# Tuning a minibinder against a MerR family regulator

A histidine, with its flat and polar ring, stands out on one helical patch of our target, a bacterial transcriptional regulator of the MerR family. Around it lie arginines, a few other polar residues and some aliphatic side chains. What should a 78-residue minibinder offer such a surface?

Target sequence: MKPLSTIIPDCVVWTTNDALANAMNISLTQLRRDAAVLKALGLIRQLQLEETQQRYKGFDRRDSEIMWLFRQLVRERGRTQAINSIHQTIEEFYHRERDRQESSRAS

Starting binder: SEEEEEEEKEIREEILNYFVQQARKLGPEAFKEKYREVLIDMLNKYSIKEIEKFMKKRGIENPEDFLEVLKEVKKEIQ

Backbone model:
Amino acid sequence: MKPLSTIIPDCVVWTTNDALANAMNISLTQLRRDAAVLKALGLIRQLQLEETQQRYKGFDRRDSEIMWLFRQLVRERGRTQAINSIHQTIEEFYHRERDRQESSRAS
Amino acid sequence: SEEEEEEEKEIREEILNYFVQQARKLGPEAFKEKYREVLIDMLNKYSIKEIEKFMKKRGIENPEDFLEVLKEVKKEIQ
């Protein structure tokens, strides 16, 4: 699995629906379908800002990472297998992040 | 739109199939622990009767363990 930084610079902490769809090279319809599934599974929140609730929906960096992991799983294994695998994929991805951080600190 | 409504039903079916399979695979106690917050959110949006009716309409098989956990979670939040 490739990190979100391969498609969106690290300094970007919020993406619009259009920006993330473009970065992942999928349609807005596909983005909405993926987001609806991940929200229903409790894996993303997809914040809607109260002051902008009419117009701005988007993803914070963590939700964007999960969207990107899910899209990669869909491409690799198909949608049914991606749904079955996404919890474990998230756990393994962030487990490696903790191990990397701990190794840096121990040096 | 009608297309968005059909898409939402398809997504709901995908999710319910996943939960039904997970409840059978993990067993009711582990399933409840892993998904408690999501199940609470689901019960805030739909009654158990609505969920049962939808699953029957879509032909979702073997829902018994999942439904048992939903009933348990509902009691815990009342």

Every structure and binding effect here is computed, and none has been measured. Each design mutates the baseline, meaning the best binder so far, and is compared with it. Mutations always refer to the binder. The first baseline is the starting sequence, which has no reliably predicted position on the target.

## Design 1: E10D, I11Y, E14Y and V38T

The variant carrying E10D, I11Y, E14Y and V38T is predicted to bind less strongly than the baseline. On the binder's first helix, an acid gets shorter and two bulky tyrosines arrive, while on the second a valine becomes polar. Neither binder settles convincingly on the target, so contacts cannot explain the loss.

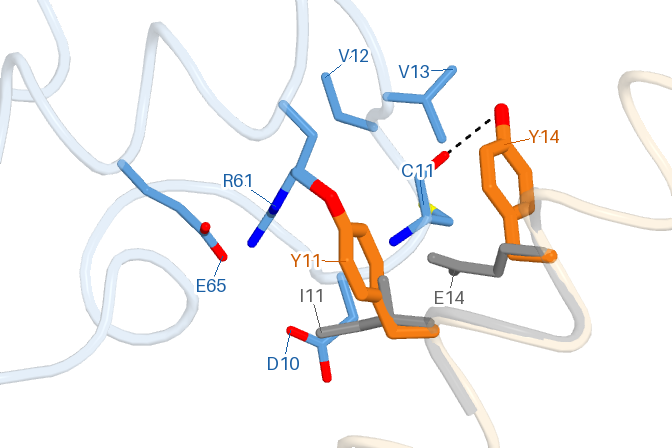
I11Y and E14Y near target Asp10, Cys11, Val12, Val13, Arg61 and Glu65, with the old binder laid onto the new pose (old side chains gray, new ones orange, target residues blue). The close-ups each come from a single predicted structure, whose polar contacts are dashed; the discussion ignores those that don't recur across predictions.

## Design 2: I11L, E14L, F19L and Y35F

For predicted binding, the combination of I11L, E14L, F19L and Y35F is detrimental. Leucines replace an isoleucine, an acid and an aromatic residue on the first helix, and Tyr35 on the second loses its hydroxyl. The binder becomes greasier, but its placement stays uncertain, and no single mutation can be blamed.

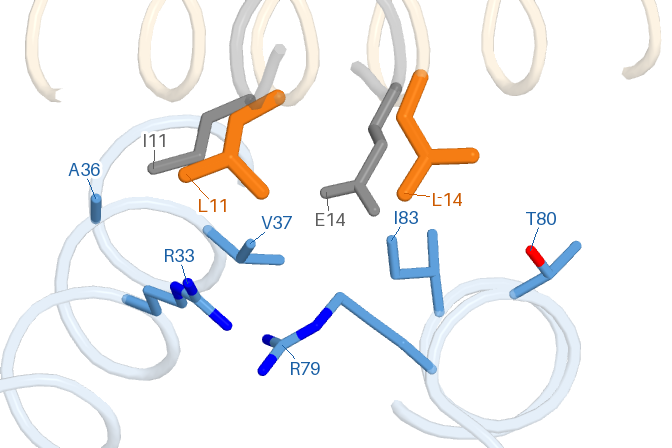
E14L and I11L with target Arg33, Ala36, Val37, Arg79, Thr80 and Ile83.

## Design 3: E10K, E14Y, K34R and Y35F

If E10K, E14Y, K34R and Y35F go ahead, the baseline is expected to remain the better binder. This set takes two negative charges off the first helix and adds a positive one. That could be unwelcome near the target's arginines, though without a dependable pose this is only a guess.

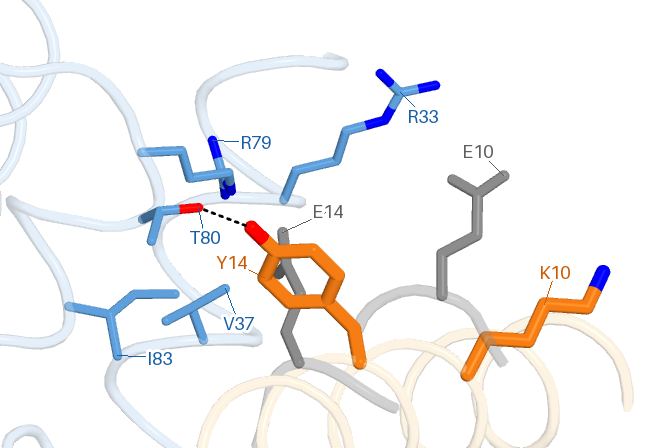
E14Y and E10K with target Arg33, Val37, Arg79, Thr80 and Ile83.

## Design 4: E4D

Our model estimates that E4D leaves binding about the same. The mutation shortens a side chain near the start of the first helix by one carbon and keeps its charge. The binder still has no clear docking position, and we keep the baseline.

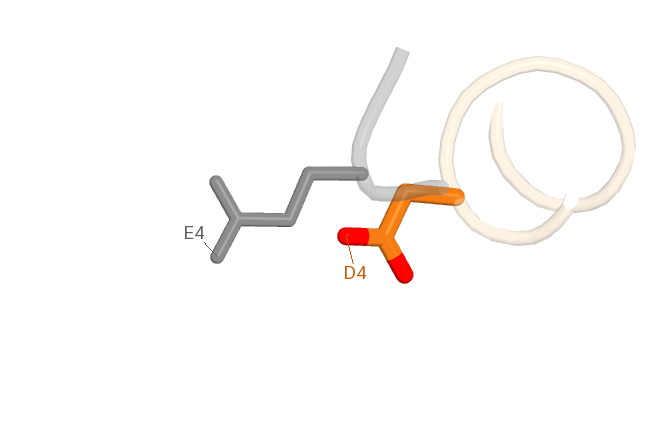
E4D, with no target residue close enough to be drawn.

## Design 5: E7W, E10F, E14Q and K34R

For this binder, E7W, E10F, E14Q and K34R together hinder predicted binding. Three glutamates on the first helix give way to two aromatic rings and a neutral amide, while position 34 stays positive. Large rings can bury plenty of surface, but no trustworthy interface emerges here, so the cause is unresolved.

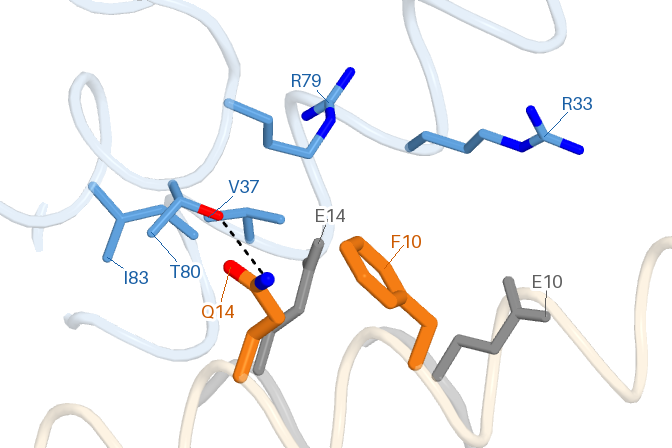
E14Q and E10F with target Arg33, Val37, Arg79, Thr80 and Ile83.

## Design 6: E14P and Y18G

Note that E14P with Y18G is expected to weaken the complex. Proline lacks the backbone hydrogen that a helix needs for hydrogen bonding, and glycine makes the chain more flexible. Placing them a turn apart may unsettle the first helix, although there are no reliable contacts to check this against. The starting sequence remains the baseline.

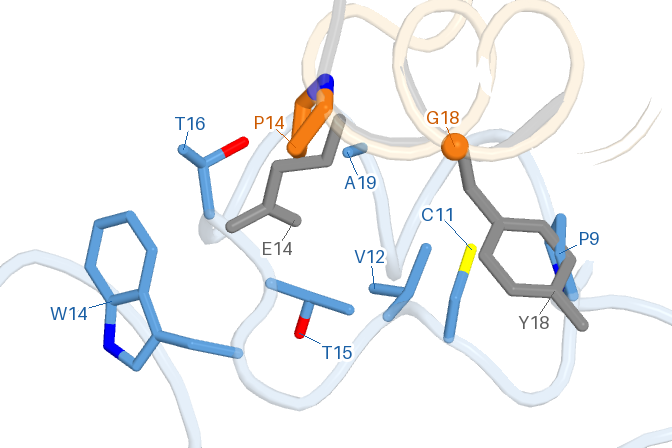
E14P and Y18G near target Pro9, Cys11, Val12, Trp14, Thr15, Thr16 and Ala19, with the old binder laid onto the new pose.

## Design 7: I11V

The I11V variant is predicted to bind more strongly than the baseline. With just one methyl group removed, the binder now takes up a well-defined position, in which Val11 nestles against the target's Arg33, Ala36 and Val37.

A plausible reading is that this spot has room only for a compact hydrophobic side chain. The larger tyrosine and leucine both appeared in losing designs, albeit alongside other mutations. I11V becomes the baseline.

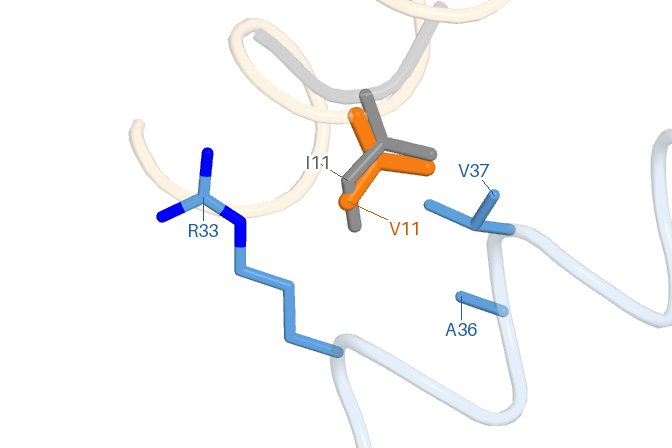
I11V with target Arg33, Ala36 and Val37.

## Design 8: E10D, I15W, Y18H and F19V

Taken together, E10D, I15W, Y18H and F19V are strongly detrimental to predicted binding. In the baseline, the binder's Glu10 forms a salt bridge with target Arg33. Its Ile15 rests against Val37, Ala40 and Leu41, its Tyr18 against Leu41, Ile83 and Asn84, and its Phe19 against Leu41.

The variant disturbs all of these side chains and loses the defined pose. Aspartate may fall short of the arginine, tryptophan may crowd the surface, and histidine and valine may cover Leu41 poorly. We cannot separate these effects.

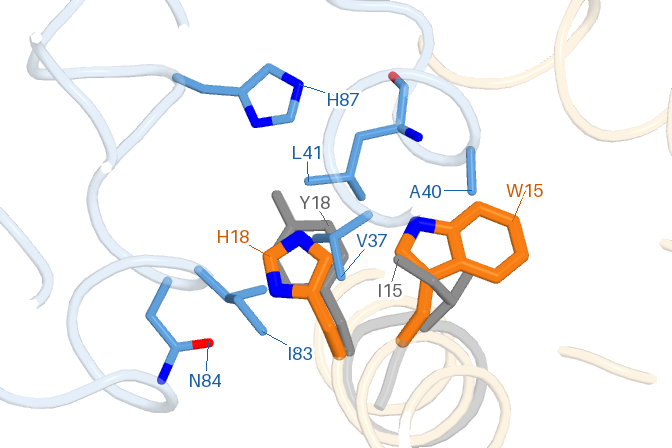
I15W and Y18H with target Val37, Ala40, Leu41, Ile83, Asn84 and His87, the variant being laid onto the earlier design's pose.

## Design 9: E14F and K34G

If E14F and K34G go ahead, the baseline is predicted to be the better binder by far. The binder's Glu14 forms salt bridges with target Arg33 and Arg79, and also lies along the Arg79 side chain. Lys34, on the second helix, only grazes target His87.

Phenylalanine cannot pair with those positive charges, and the pose becomes uncertain again. Losing the acid is the likelier cause, since every design that has replaced Glu14 has fared worse. It never changes alone, however, and glycine could also loosen the second helix.

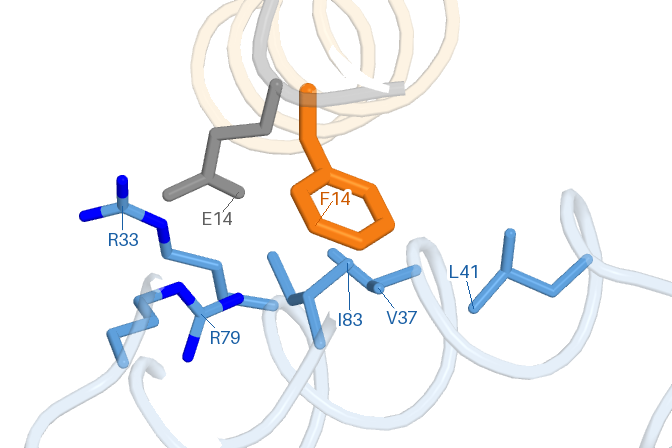
E14F with target Arg33, Val37, Leu41, Arg79 and Ile83, the variant being laid onto the earlier design's pose.

## Design 10: Y18F

Our model estimates that Y18F boosts binding. Phe18 keeps the tyrosine's contacts with target Leu41, Ile83 and Asn84, and now reaches His87 as well. Farther along the helix, the binder's Glu7 gains a salt bridge with target Arg32.

The only chemical difference is a hydroxyl, a group that is costly to bury without a hydrogen-bond partner. The plain ring probably sits more comfortably in this partly hydrophobic niche. Y18F joins I11V in the baseline.

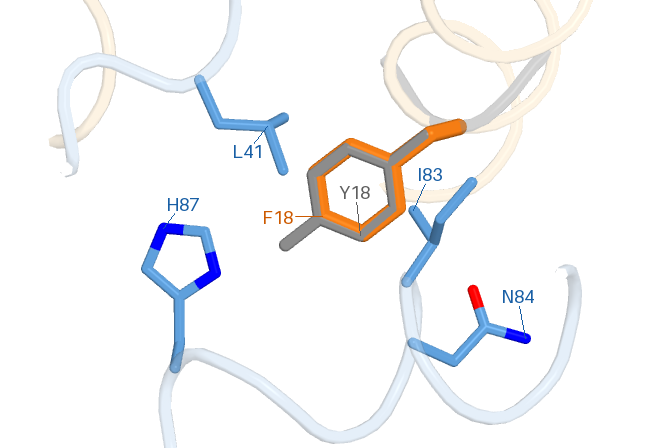
Y18F with target Leu41, Ile83, Asn84 and His87.

## Design 11: N17T

For this binder, N17T is predicted to be roughly binding-neutral. Position 17 is next to Phe18 in sequence, but each step along a helix turns the side chain by about 100 degrees. Neither asparagine nor threonine makes lasting contact with the target, and the baseline stays as it is.

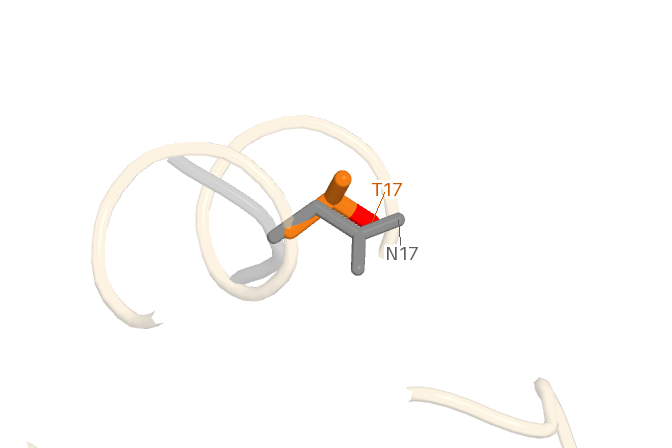
N17T, with no target residue close enough to be drawn.

## Design 12: E4Q and F18L

Note that the pair E4Q and F18L is expected to weaken the complex. Glu4 only brushes target Arg32, and glutamine gives up even that. Leu18 still touches Ile83 and Asn84 but loses Leu41 and His87.

The neighbors shift too. The binder's Ile15 leaves target Val37 and its Phe19 leaves Leu41, although its Val38 now meets Leu41. Leucine appears too small to span the surface that the ring covers, but E4Q may share the blame.

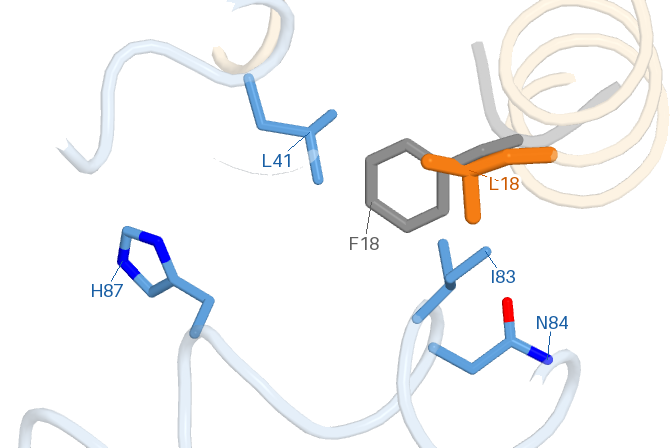
F18L with target Leu41, Ile83, Asn84 and His87.

## Design 13: E7M and I15V

The variant with E7M and I15V is predicted to bind more strongly than the baseline. Position 7 trades its salt bridge with target Arg32 for a methionine lying against Arg33, whose carbon stalk offers a nonpolar surface. Val15 keeps the isoleucine's contacts with Val37 and Ala40 and lets go of Leu41.

An exposed salt bridge is often worth little, and a smaller residue at 15 may let the helix sit more snugly. Either mutation could be responsible, and both enter the baseline.

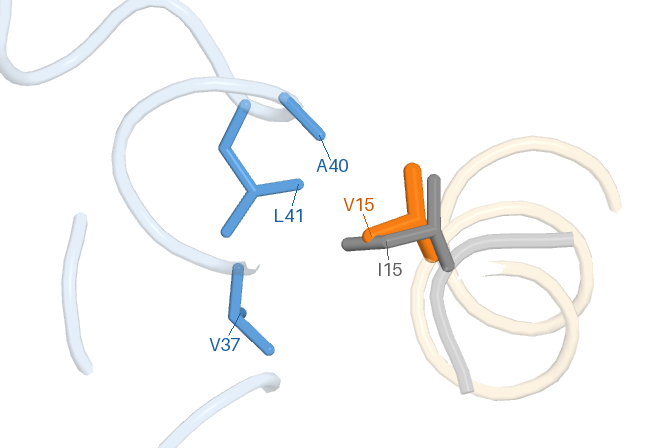
I15V with target Val37, Ala40 and Leu41.

## Design 14: E4D, V15L, F18L and D41T

For predicted binding, the set E4D, V15L, F18L and D41T is highly detrimental. Binder positions 4 and 41 have no persistent target contact before or after. Leu15 touches target Ala40 and Leu41 but loses Val37, while Leu18 keeps only Ile83.

New contacts appear elsewhere: the binder's Met7 meets Arg32, its Val38 meets Leu41, and its Lys34 hydrogen-bonds to the backbone of Asn84. They evidently do not compensate. Losing the ring at 18 is again a suspect, perhaps compounded by the extra bulk at 15.

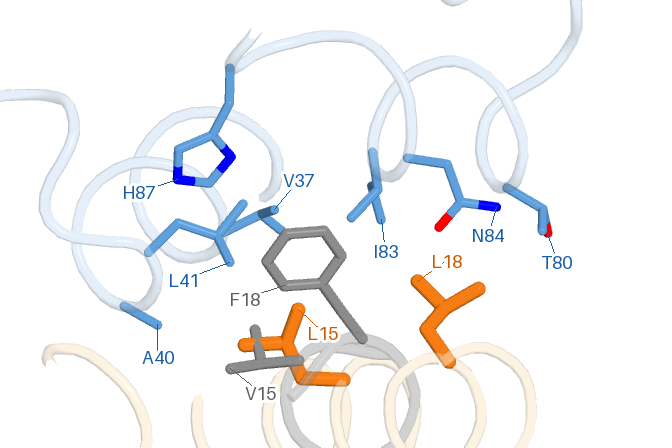
F18L and V15L with target Val37, Ala40, Leu41, Thr80, Ile83, Asn84 and His87.

## Design 15: Y35V

If Y35V goes ahead, the baseline is expected to be the better binder. Tyr35 extends from the second helix to lean on target His87, whereas valine makes no lasting contact with the target. The binder's Lys34 moves against His87, and its Val15 shifts from Val37 to Leu41. Since this mutation comes alone, it is good evidence that position 35 needs more reach than valine offers.

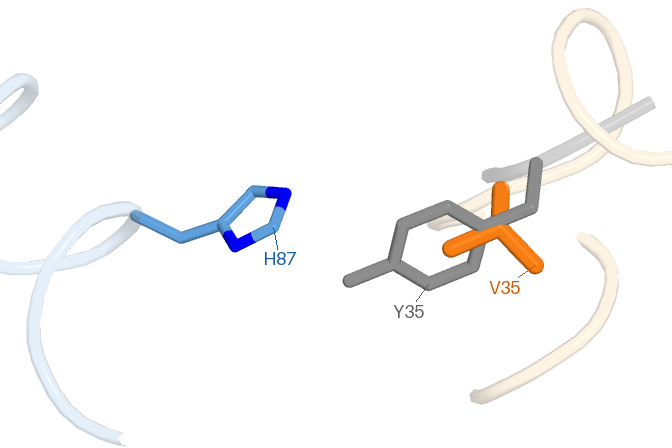
Y35V with target His87.

## Design 16: E5K, N17T, Y35F and R58H

Our model estimates that E5K, N17T, Y35F and R58H together boost binding. Phe35 rests against target His87, just as the tyrosine does. Positions 5 and 17 on the first helix and 58 on the third stay out of steady contact with the target.

Y35F is the only change at the interface, but it is never tested alone and also appeared in two early losing designs. The contacts do not explain the gain. All four mutations are carried forward.

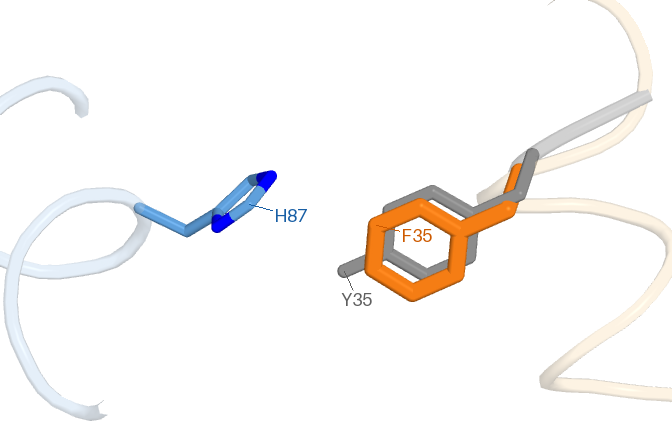
Y35F with target His87.

## What this target wants from a binder

Design 16 is the best overall, with a confidently modelled interface and far better predicted binding than the start. It carries E5K, E7M, I11V, I15V, N17T, Y18F, Y35F and R58H.

Final binder: SEEEKEMEKEVREEVLTFFVQQARKLGPEAFKEKFREVLIDMLNKYSIKEIEKFMKKHGIENPEDFLEVLKEVKKEIQ

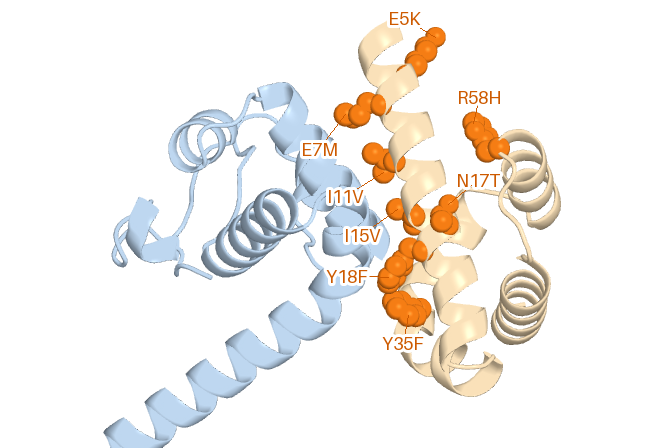
The whole final complex, with the target pale blue, the binder pale orange and the side chains that differ from the start as orange spheres.

The predictions favor a binder whose first helix does most of the work, pairing acids with a hydrophobic stripe. Glu10 forms a salt bridge with target Arg33, and Glu14 bridges Arg33 and Arg79 while touching Ile83. Met7 adds nonpolar contact along Arg33.

Compact side chains suit the middle of the stripe, with Val11 against target Ala36 and Val37, and Val15 against Ala40 and Leu41. Aromatic rings suit its far end. Phe18 spans target Leu41, Ile83, Asn84 and His87, Phe19 also covers Leu41, and Phe35 reaches His87 from the second helix. The clearest evidence comes from single mutations, which favor valine over isoleucine at 11, phenylalanine over tyrosine at 18, and tyrosine over valine at 35.

The predictions argue against shrinking the ring at 35. Less directly, because those mutations came in groups, they also discourage replacing the glutamates at 10 and 14, adding bulk at 11 or 15, shrinking the rings at 18 or 19, and putting proline or glycine into the interface helices.